# An antibody Fv against an IS200-like transposase

A lone tyrosine, on a strand beside an acid-rich helix, was the only aromatic residue at this site on the target, an IS200-like transposase from Pseudomonadota. All structures and binding changes were computed, and none was measured experimentally.

Target sequence: MARLPRIVIPGHPHHITQRGNRRSRVFFDEGDYVLYVDLLSEAALKFGTEIWSYCLMPNHVHLIAVPSDKNGLRETFADAAILAISMHT

Starting Fv: VH: QVQLQESGPGLVAPSQSLSITCTVSGFSLTYYSVNWVRQPPGKGLEWLGMILSIDLELYNSALKSRLSISKDNSKSQVFLKMNSLHTDDTARYYCARGRLGSMNYWGQGTTLTVSS VL: DIVLTQSPASLSASVGETVTITCRASGNIGYTLAWYQQKQGKSPQLLVYYTSNLADGVPSRFSGSGSGTQYSLKINSLQPDDFGSYYCQHRRYLPATFGGGTKLEIK

The two are predicted to dock like this:
């Protein structure tokens, strides 16, 4: 689940974190990282969000993202997070 | 129009290094991954590795010690380097745009021959 | 590594026939199977992704199906342009792997 900042300023960098439910692993292998990044990139393109940097760890993710509007972060990360969670069922 | 084109040396001696450039157009490397795949003459396809839109490189573990993938987003280029070449590395080398577990656009490939 | 076993390895068929090619995975790959066509001397071209979705420009006479470890590609009403080699591919786990191929020849 993504932790989004309370105040979103379009065009400025924001720190985003995502963790696995119940402290579980999000990524079990390198294939999970690829699928996550593909989903995130598609959502980022769709909603006009830039990804400036990343740190992908087995149980959580840190990102720097730049939205084009005040809802861009929520829209981008909700879409990617839903698909990433469904991969493990 | 999405296009990818590989450019490489053609013939290289054993133990030397390979450098192949994939030049892309019609899409941004900041949003799409690029994969490298090879095909020995008369044989099947082998995935070598990829570079993600976020500059993370992933490699086939069997080849990881000899491979390096990098890119230049501003030049729309992806680079494959392979060290310590063997004659078994003779193949056609492809770059391909990745999406959701598949490779939806491929270059024409470039042939590498490793021979004395 | 996931091994993909294609069958048959080769197949002869006439224009207008319907053929089915199968791909068996050594482990559950969760619908992450793609199919490619490769004509002699050309690069592979994506036909189907995520088991059953047709790539852009692929005729509807191609269809994919399957789940878990068993997948298939069906080609209805073969056309002269359909002859060549077919490969399945997965990316559930790394490395991505391809099947050994099926060569489809005109009778």
């Amino acid at each position: 689940m993504a932790r989004l900042p309370r105040i979103v300023i379009p065009g400025h960098p924001h720190h985003i974190t995502q963790r696995g439910n119940r402290r579980s692993r999000v990524f079990f292998d390198e294939g999970d990282y690829v699928l996550y990044v593909d989903l995130l990139s598609e959502a980022a393109l769709k909603f006009g969000t830039e990804i400036w940097s990343y740190c992908l760890m087995p149980n959580h993710v840190h990102l720097i993202a730049v939205p084009s509007d005040k809802n861009g972060l929520r829209e981008t990360f909700a879409d990617a997070a839903i698909l990433a969670i469904s991969m493990h069922t | 129009q999405v296009q990818l084109q590989e450019s490489g040396p053609g013939l290289v001696a054993p133990s030397q290094s390979l450098s192949i450039t994939c030049t892309v157009s019609g899409f941004s490397l900041t949003y799409y991954s690029v994969n490298w795949v090879r095909q020995p003459p008369g044989k099947g396809l082998e995935w070598l590795g990829m570079i993600l839109s976020i500059d993370l490189e992933l490699y086939n573990s069997a080849l990881k010690s000899r491979l390096s993938i990098s890119k230049d987003n501003s030049k729309s280029q992806v680079f494959l380097k392979m060290n310590s070449l063997h004659t078994d590395d003779t193949a056609r080398y492809y770059c391909a745009r990745g999406r959701l577990g598949s490779m939806n656009y491929w270059g024409q490939g470039t042939t590498l021959t490793v021979s004395s | 590594d996931i091994v993909l076993t294609q069958s048959p390895a080769s197949l002869s068929a006439s224009v207008g026939e319907t053929v089915t090619i199968t791909c068996r995975a050594s482990g559950n790959i969760g619908y992450t199977l793609a199919w490619y066509q490769q004509k002699q001397g050309k690069s592979p071209q994506l036909l189907v992704y995520y088991t059953s979705n047709l790539a852009d420009g692929v005729p509807s006479r191609f269809s994919g199906s399957g789940s878990g470890t068993q997948y298939s590609l069906k080609i209805n009403s073969l056309q002269p342009d359909d002859f060549g080699s077919y490969y399945c591919q997965h990316r559930r786990y790394l490395p991505a792997t391809f099947g050994g191929g099926t060569k489809l020849e005109i009778k």

Binder residues are marked HC (heavy chain) or LC (light chain), and unmarked residues are the target's. Numbering is sequential along each chain and follows no antibody scheme. Each variant was made from the best design so far, the incumbent, and compared with it.

## CDR-H1 and CDR-H2

The first variant had asparagine in place of HC Ser33, which grazed Asp38. It lost predicted affinity and was dropped. The asparagine could not be placed reliably, so the contacts offered no explanation.

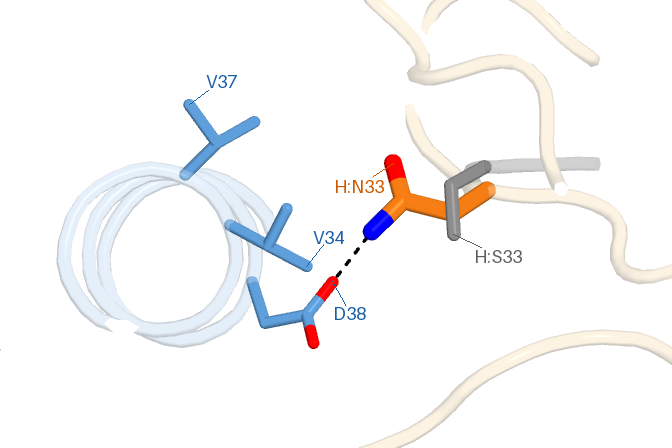
Asparagine (orange) in place of HC Ser33 (gray), with target Val34, Val37 and Asp38 (blue). These views use one predicted model apiece and draw its polar contacts as dashes; the discussion ignores those that don't recur across predictions.

Next came phenylalanine in place of HC Ser53, which hydrogen-bonded to Ser41, and glycine in place of HC Asp55, which brushed Tyr54. The change seemed to help predicted binding, and both replacements were carried forward. The ring lay against Val37, Leu40, Ser41 and Ile51, while the glycine still only brushed Tyr54. HC Ile54 reached Ile51 and LC Arg91 engaged Val34 and Asp38, although HC Leu100 lost a backbone hydrogen bond. Covering a largely nonpolar patch plausibly helped, but the two replacements were not separated.

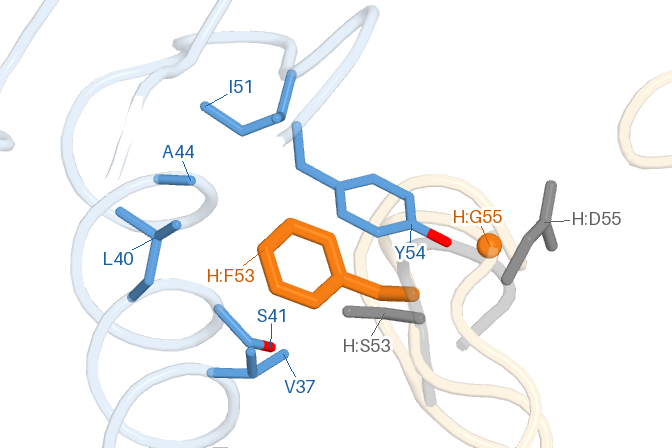
Phenylalanine and glycine in place of HC Ser53 and HC Asp55, with target Val37, Leu40, Ser41, Ile51 and Tyr54.

## CDR-L1 and CDR-L2

Arginine in place of LC Tyr31 came with alanine in place of LC Thr51. Neither original residue touched the target consistently. Predicted binding went up, and this variant became the incumbent. The new residues made no lasting contact either, and HC Leu58 left Glu30, so the contacts did not explain the gain.

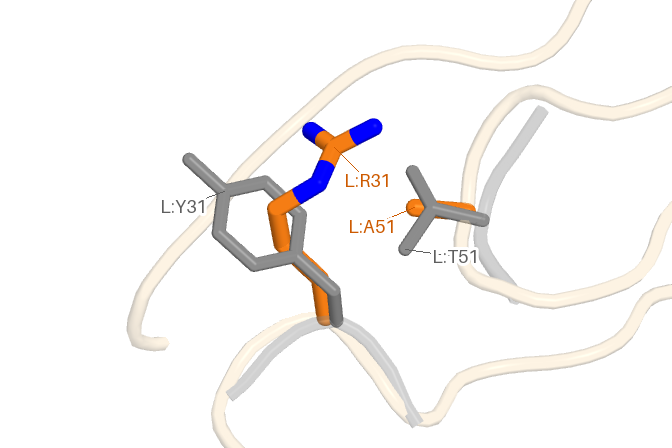
Arginine and alanine in place of LC Tyr31 and LC Thr51.

## The Val34 contact and the LC periphery

Tyrosine was tried in place of HC Met50, which rested on Val34. Next to the incumbent, this variant was predicted to bind worse. The tyrosine still met Val34, but other contacts shifted: HC Tyr31 lost its hydrogen bond to the Thr49 backbone, and HC Leu100 traded Asp38 for Glu42. The rigid ring may have displaced its neighbours where flexible methionine had fitted.

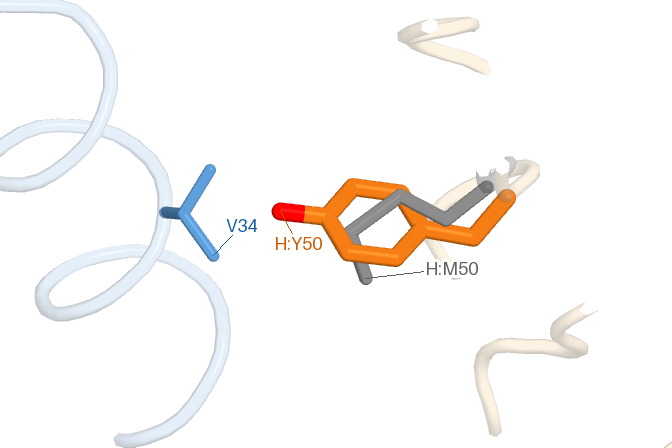
Tyrosine in place of HC Met50, with target Val34.

Serine then went in place of LC Arg31, which had no stable target partner. So edited, the binder was expected to bind about as strongly, and the incumbent stayed. Serine found no partner either. The earlier gain therefore probably came from removing the tyrosine or adding LC Ala51, rather than from arginine's charge.

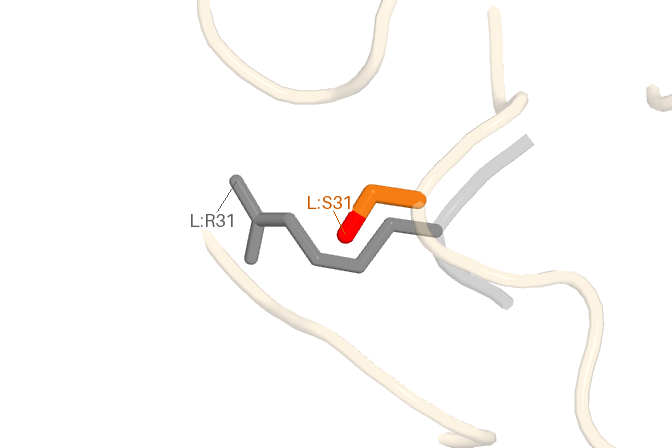
Serine in place of LC Arg31.

## The acidic residues facing the CDR3 loops

One variant combined lysine in place of HC Arg99, salt-bridged to Glu42, with methionine in place of LC Arg92, salt-bridged to Asp29 and Asp32. Predicted affinity showed a steep decline from the incumbent. Lysine only skimmed Glu42, and methionine only skimmed Gly31. Losing charge pairs at both ends of the helix was the likely cause, though their shares were unresolved.

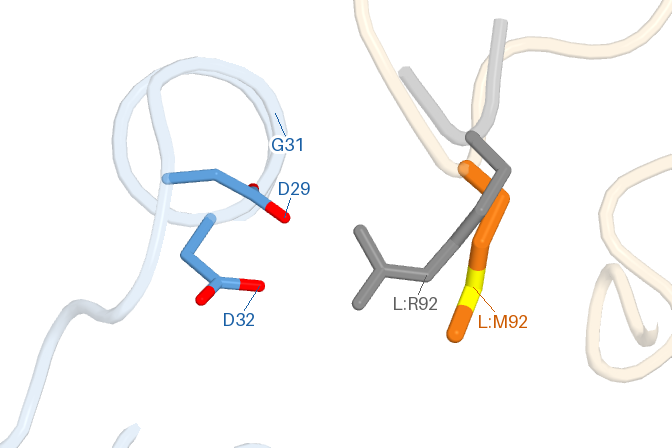
Methionine in place of LC Arg92, with target Asp29, Gly31 and Asp32.

## The nonpolar flanks of the helix

Serine returned in place of HC Phe53, which covered Val37, Leu40, Ser41 and Ile51, and aspartate in place of HC Gly55, which brushed Tyr54. The variant lost a great deal of predicted affinity. Serine regained its hydrogen bond to Ser41, aspartate made no lasting contact, and HC Ile54 lost Ile51. A polar bond was apparently a poor exchange for buried nonpolar surface, although losing glycine's flexibility may also have mattered.

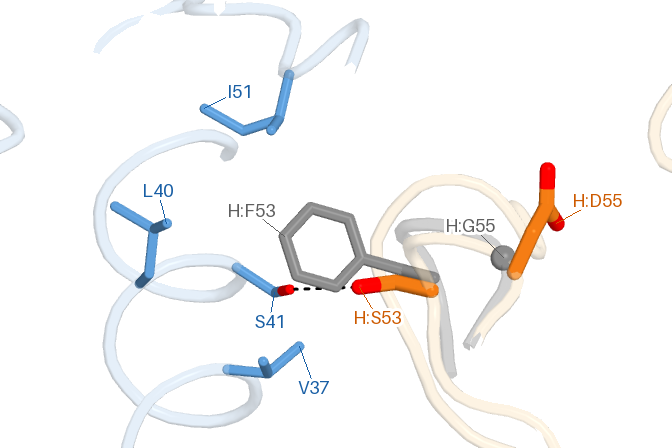
Serine and aspartate in place of HC Phe53 and HC Gly55, with target Val37, Leu40, Ser41 and Ile51.

Isoleucine was put in place of LC Thr32, which had no consistent target contact. The change seemed to help modelled binding and joined the incumbent. Isoleucine just reached Leu35. A little extra hydrophobic contact may have contributed, though so light a touch was thin evidence.

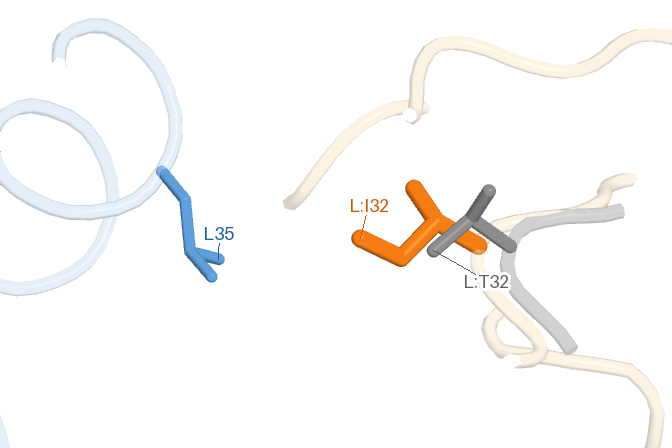
Isoleucine in place of LC Thr32, with target Leu35.

Leucine was tried in place of HC Phe53, whose ring spanned the patch from Val37 to Ile51. Predicted binding went down. Leucine kept only Val37, while HC Ile54 lost Val37 and HC Leu56 lost Tyr54. This single replacement suggested that hydrophobicity alone was insufficient, and that the ring's breadth mattered for bridging helix and strand.

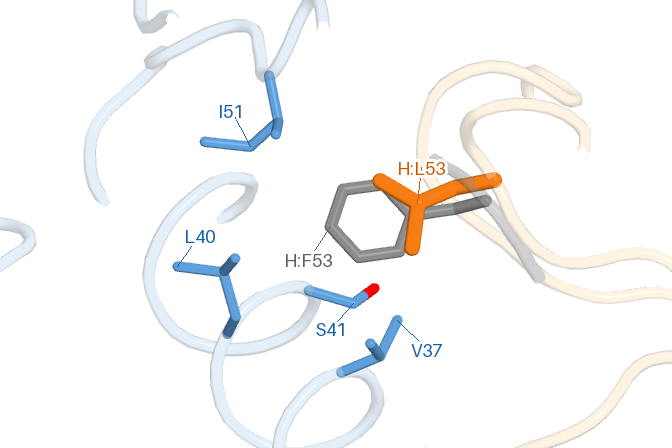
Leucine in place of HC Phe53, with target Val37, Leu40, Ser41 and Ile51.

## The middle of the helix

Tyrosine in place of HC Phe53, on that same patch, was paired with glutamate in place of HC Leu100, which lay against Asp38 and Glu42. Next to the incumbent, the variant was predicted to bind far worse. Tyrosine hydrogen-bonded to the Ser41 backbone but lost Leu40, and glutamate sat close to Glu42. Charge repulsion, the cost of burying a hydroxyl, or both could have been responsible.

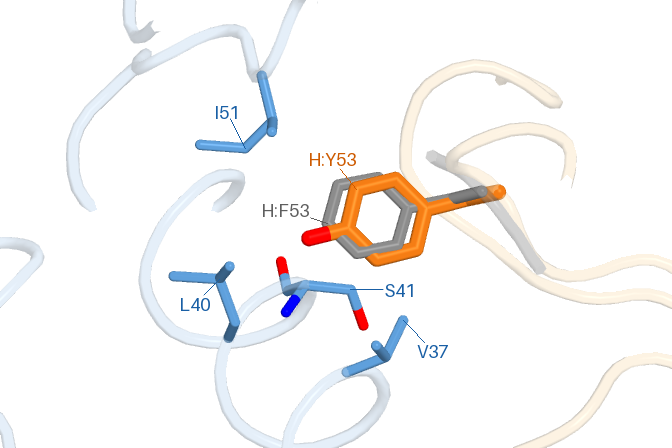
Tyrosine in place of HC Phe53, with target Val37, Leu40, Ser41 and Ile51.

Aspartate went in place of LC Arg91, which touched Val34 and formed a salt bridge with Asp38. With this replacement, the binder was expected to bind about as strongly, and the incumbent was retained. The aspartate sat near the like-charged Asp38, while HC Leu56 gained a backbone hydrogen bond to Tyr54. Either the salt bridge was worth little or the new bond offset its loss.

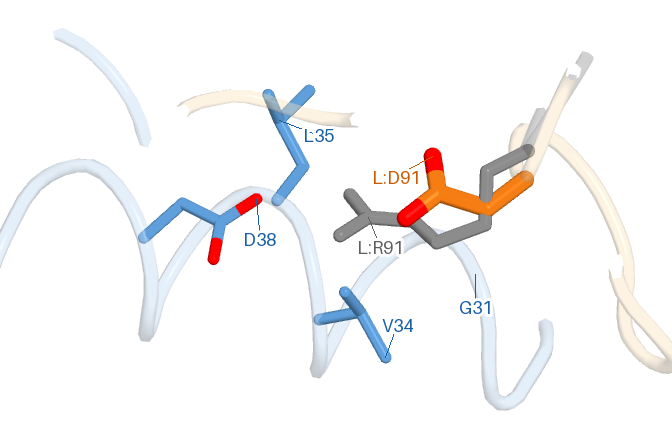
Aspartate in place of LC Arg91, with target Gly31, Val34, Leu35 and Asp38.

Another variant had tyrosine in place of HC Leu52, which sat against Val34 and Val37. Computed affinity marked a large decline from the incumbent. Tyrosine kept Val37 and hydrogen-bonded to Asp38 and the Val34 backbone, but HC Met50 lost Val34 and HC Tyr31 lost its bond to Thr49. The larger side chain probably disturbed a close nonpolar fit that the new hydrogen bonds could not replace.

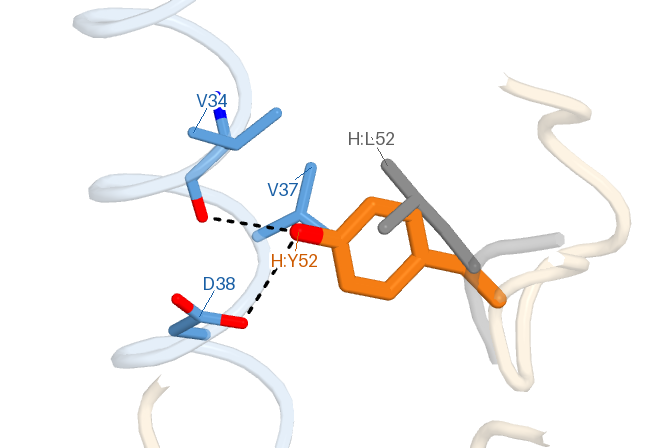
Tyrosine in place of HC Leu52, with target Val34, Val37 and Asp38.

## The two ends of the helix

Glycine in place of HC Tyr32, which leaned on Leu45, accompanied tyrosine in place of HC Phe53, on the patch around Leu40. The variant lost much predicted affinity. Glycine merely grazed Ser41, and the new tyrosine again missed Leu40. Two poor variants sharing that tyrosine cast suspicion on its hydroxyl, but glycine could also have loosened CDR-H1.

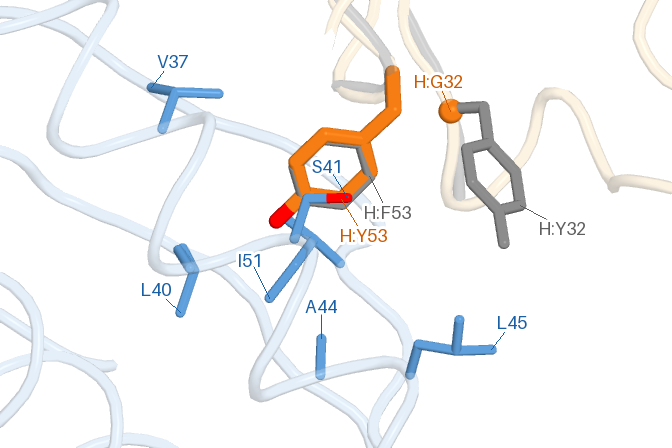
Glycine and tyrosine in place of HC Tyr32 and HC Phe53, with target Val37, Leu40, Ser41, Leu45 and Ile51.

Asparagine was tried in place of LC Arg92, the salt-bridge partner of Asp29 and Asp32. The change seemed to hurt predicted binding badly. Asparagine made only glancing contact with Asp29 and Gly31, presumably lacking both the reach and the charge to hold the two carboxylates. Loss of this arginine could thus also have explained the earlier lysine and methionine variant.

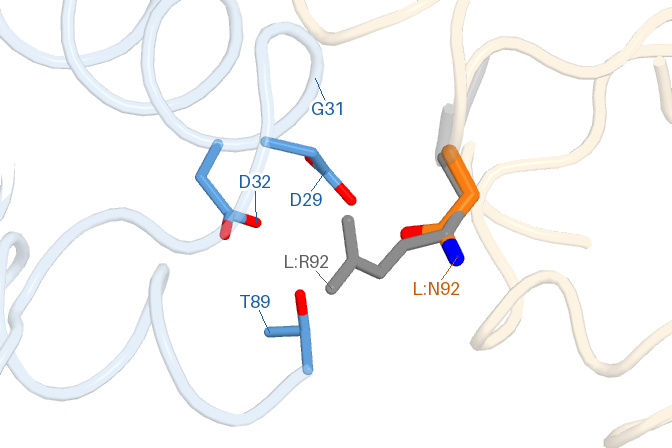
Asparagine in place of LC Arg92, with target Asp29, Gly31 and Asp32.

Aspartate in place of HC Tyr32, which contacted Leu45, came with serine in place of LC Ile32, which lightly touched Leu35. Predicted binding stayed about level, and neither replacement was kept. Aspartate only brushed Ser41, and serine had no stable contact. HC Arg99 lost its salt bridge and HC Tyr31 its bond to Thr49, while HC Thr30 reached Glu50 and HC Leu100 gained a backbone hydrogen bond to Asp38. These gains may have balanced the losses.

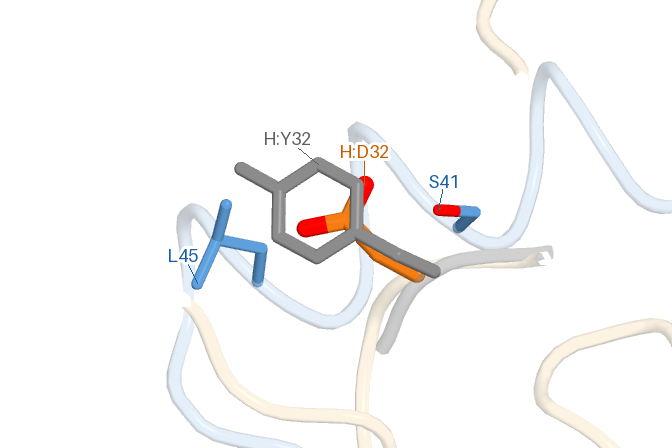
Aspartate in place of HC Tyr32, with target Ser41 and Leu45.

## The whole interface

The best design was the variant that introduced LC Ile32, which also carried HC Phe53, HC Gly55, LC Arg31 and LC Ala51. It was predicted to bind far better than the starting Fv, with moderate confidence in the modelled interface.

Final Fv: VH: QVQLQESGPGLVAPSQSLSITCTVSGFSLTYYSVNWVRQPPGKGLEWLGMILFIGLELYNSALKSRLSISKDNSKSQVFLKMNSLHTDDTARYYCARGRLGSMNYWGQGTTLTVSS VL: DIVLTQSPASLSASVGETVTITCRASGNIGRILAWYQQKQGKSPQLLVYYASNLADGVPSRFSGSGSGTQYSLKINSLQPDDFGSYYCQHRRYLPATFGGGTKLEIK

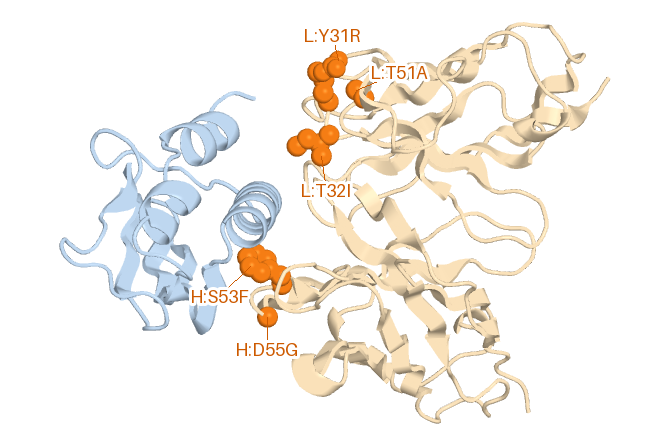
The final complex, with the target pale blue, the binder pale orange and side chains that differ from the start as orange spheres.

The predictions favored a hydrophobic CDR-H2 paired with a positive anchor in CDR-L3. Phenylalanine at HC 53, alongside HC Gly55, covered Val37, Leu40 and Ile51 most fully, with HC Ile54 and HC Leu56 extending the contact to Tyr54. Methionine at HC 50 and leucine at HC 52 suited the surface around Val34, and the long, charged arginine at LC 92 suited Asp29 and Asp32. Not every salt bridge mattered equally, since those of LC Arg91 and HC Arg99 each disappeared in a variant with little predicted cost.

The predictions disfavored tyrosine at HC 50 or HC 52, asparagine at HC 33, a smaller side chain at HC 53 and a neutral one at LC 92. Tyrosine at HC 53 and glutamate at HC 100 also looked best avoided, although each was tried only alongside another replacement.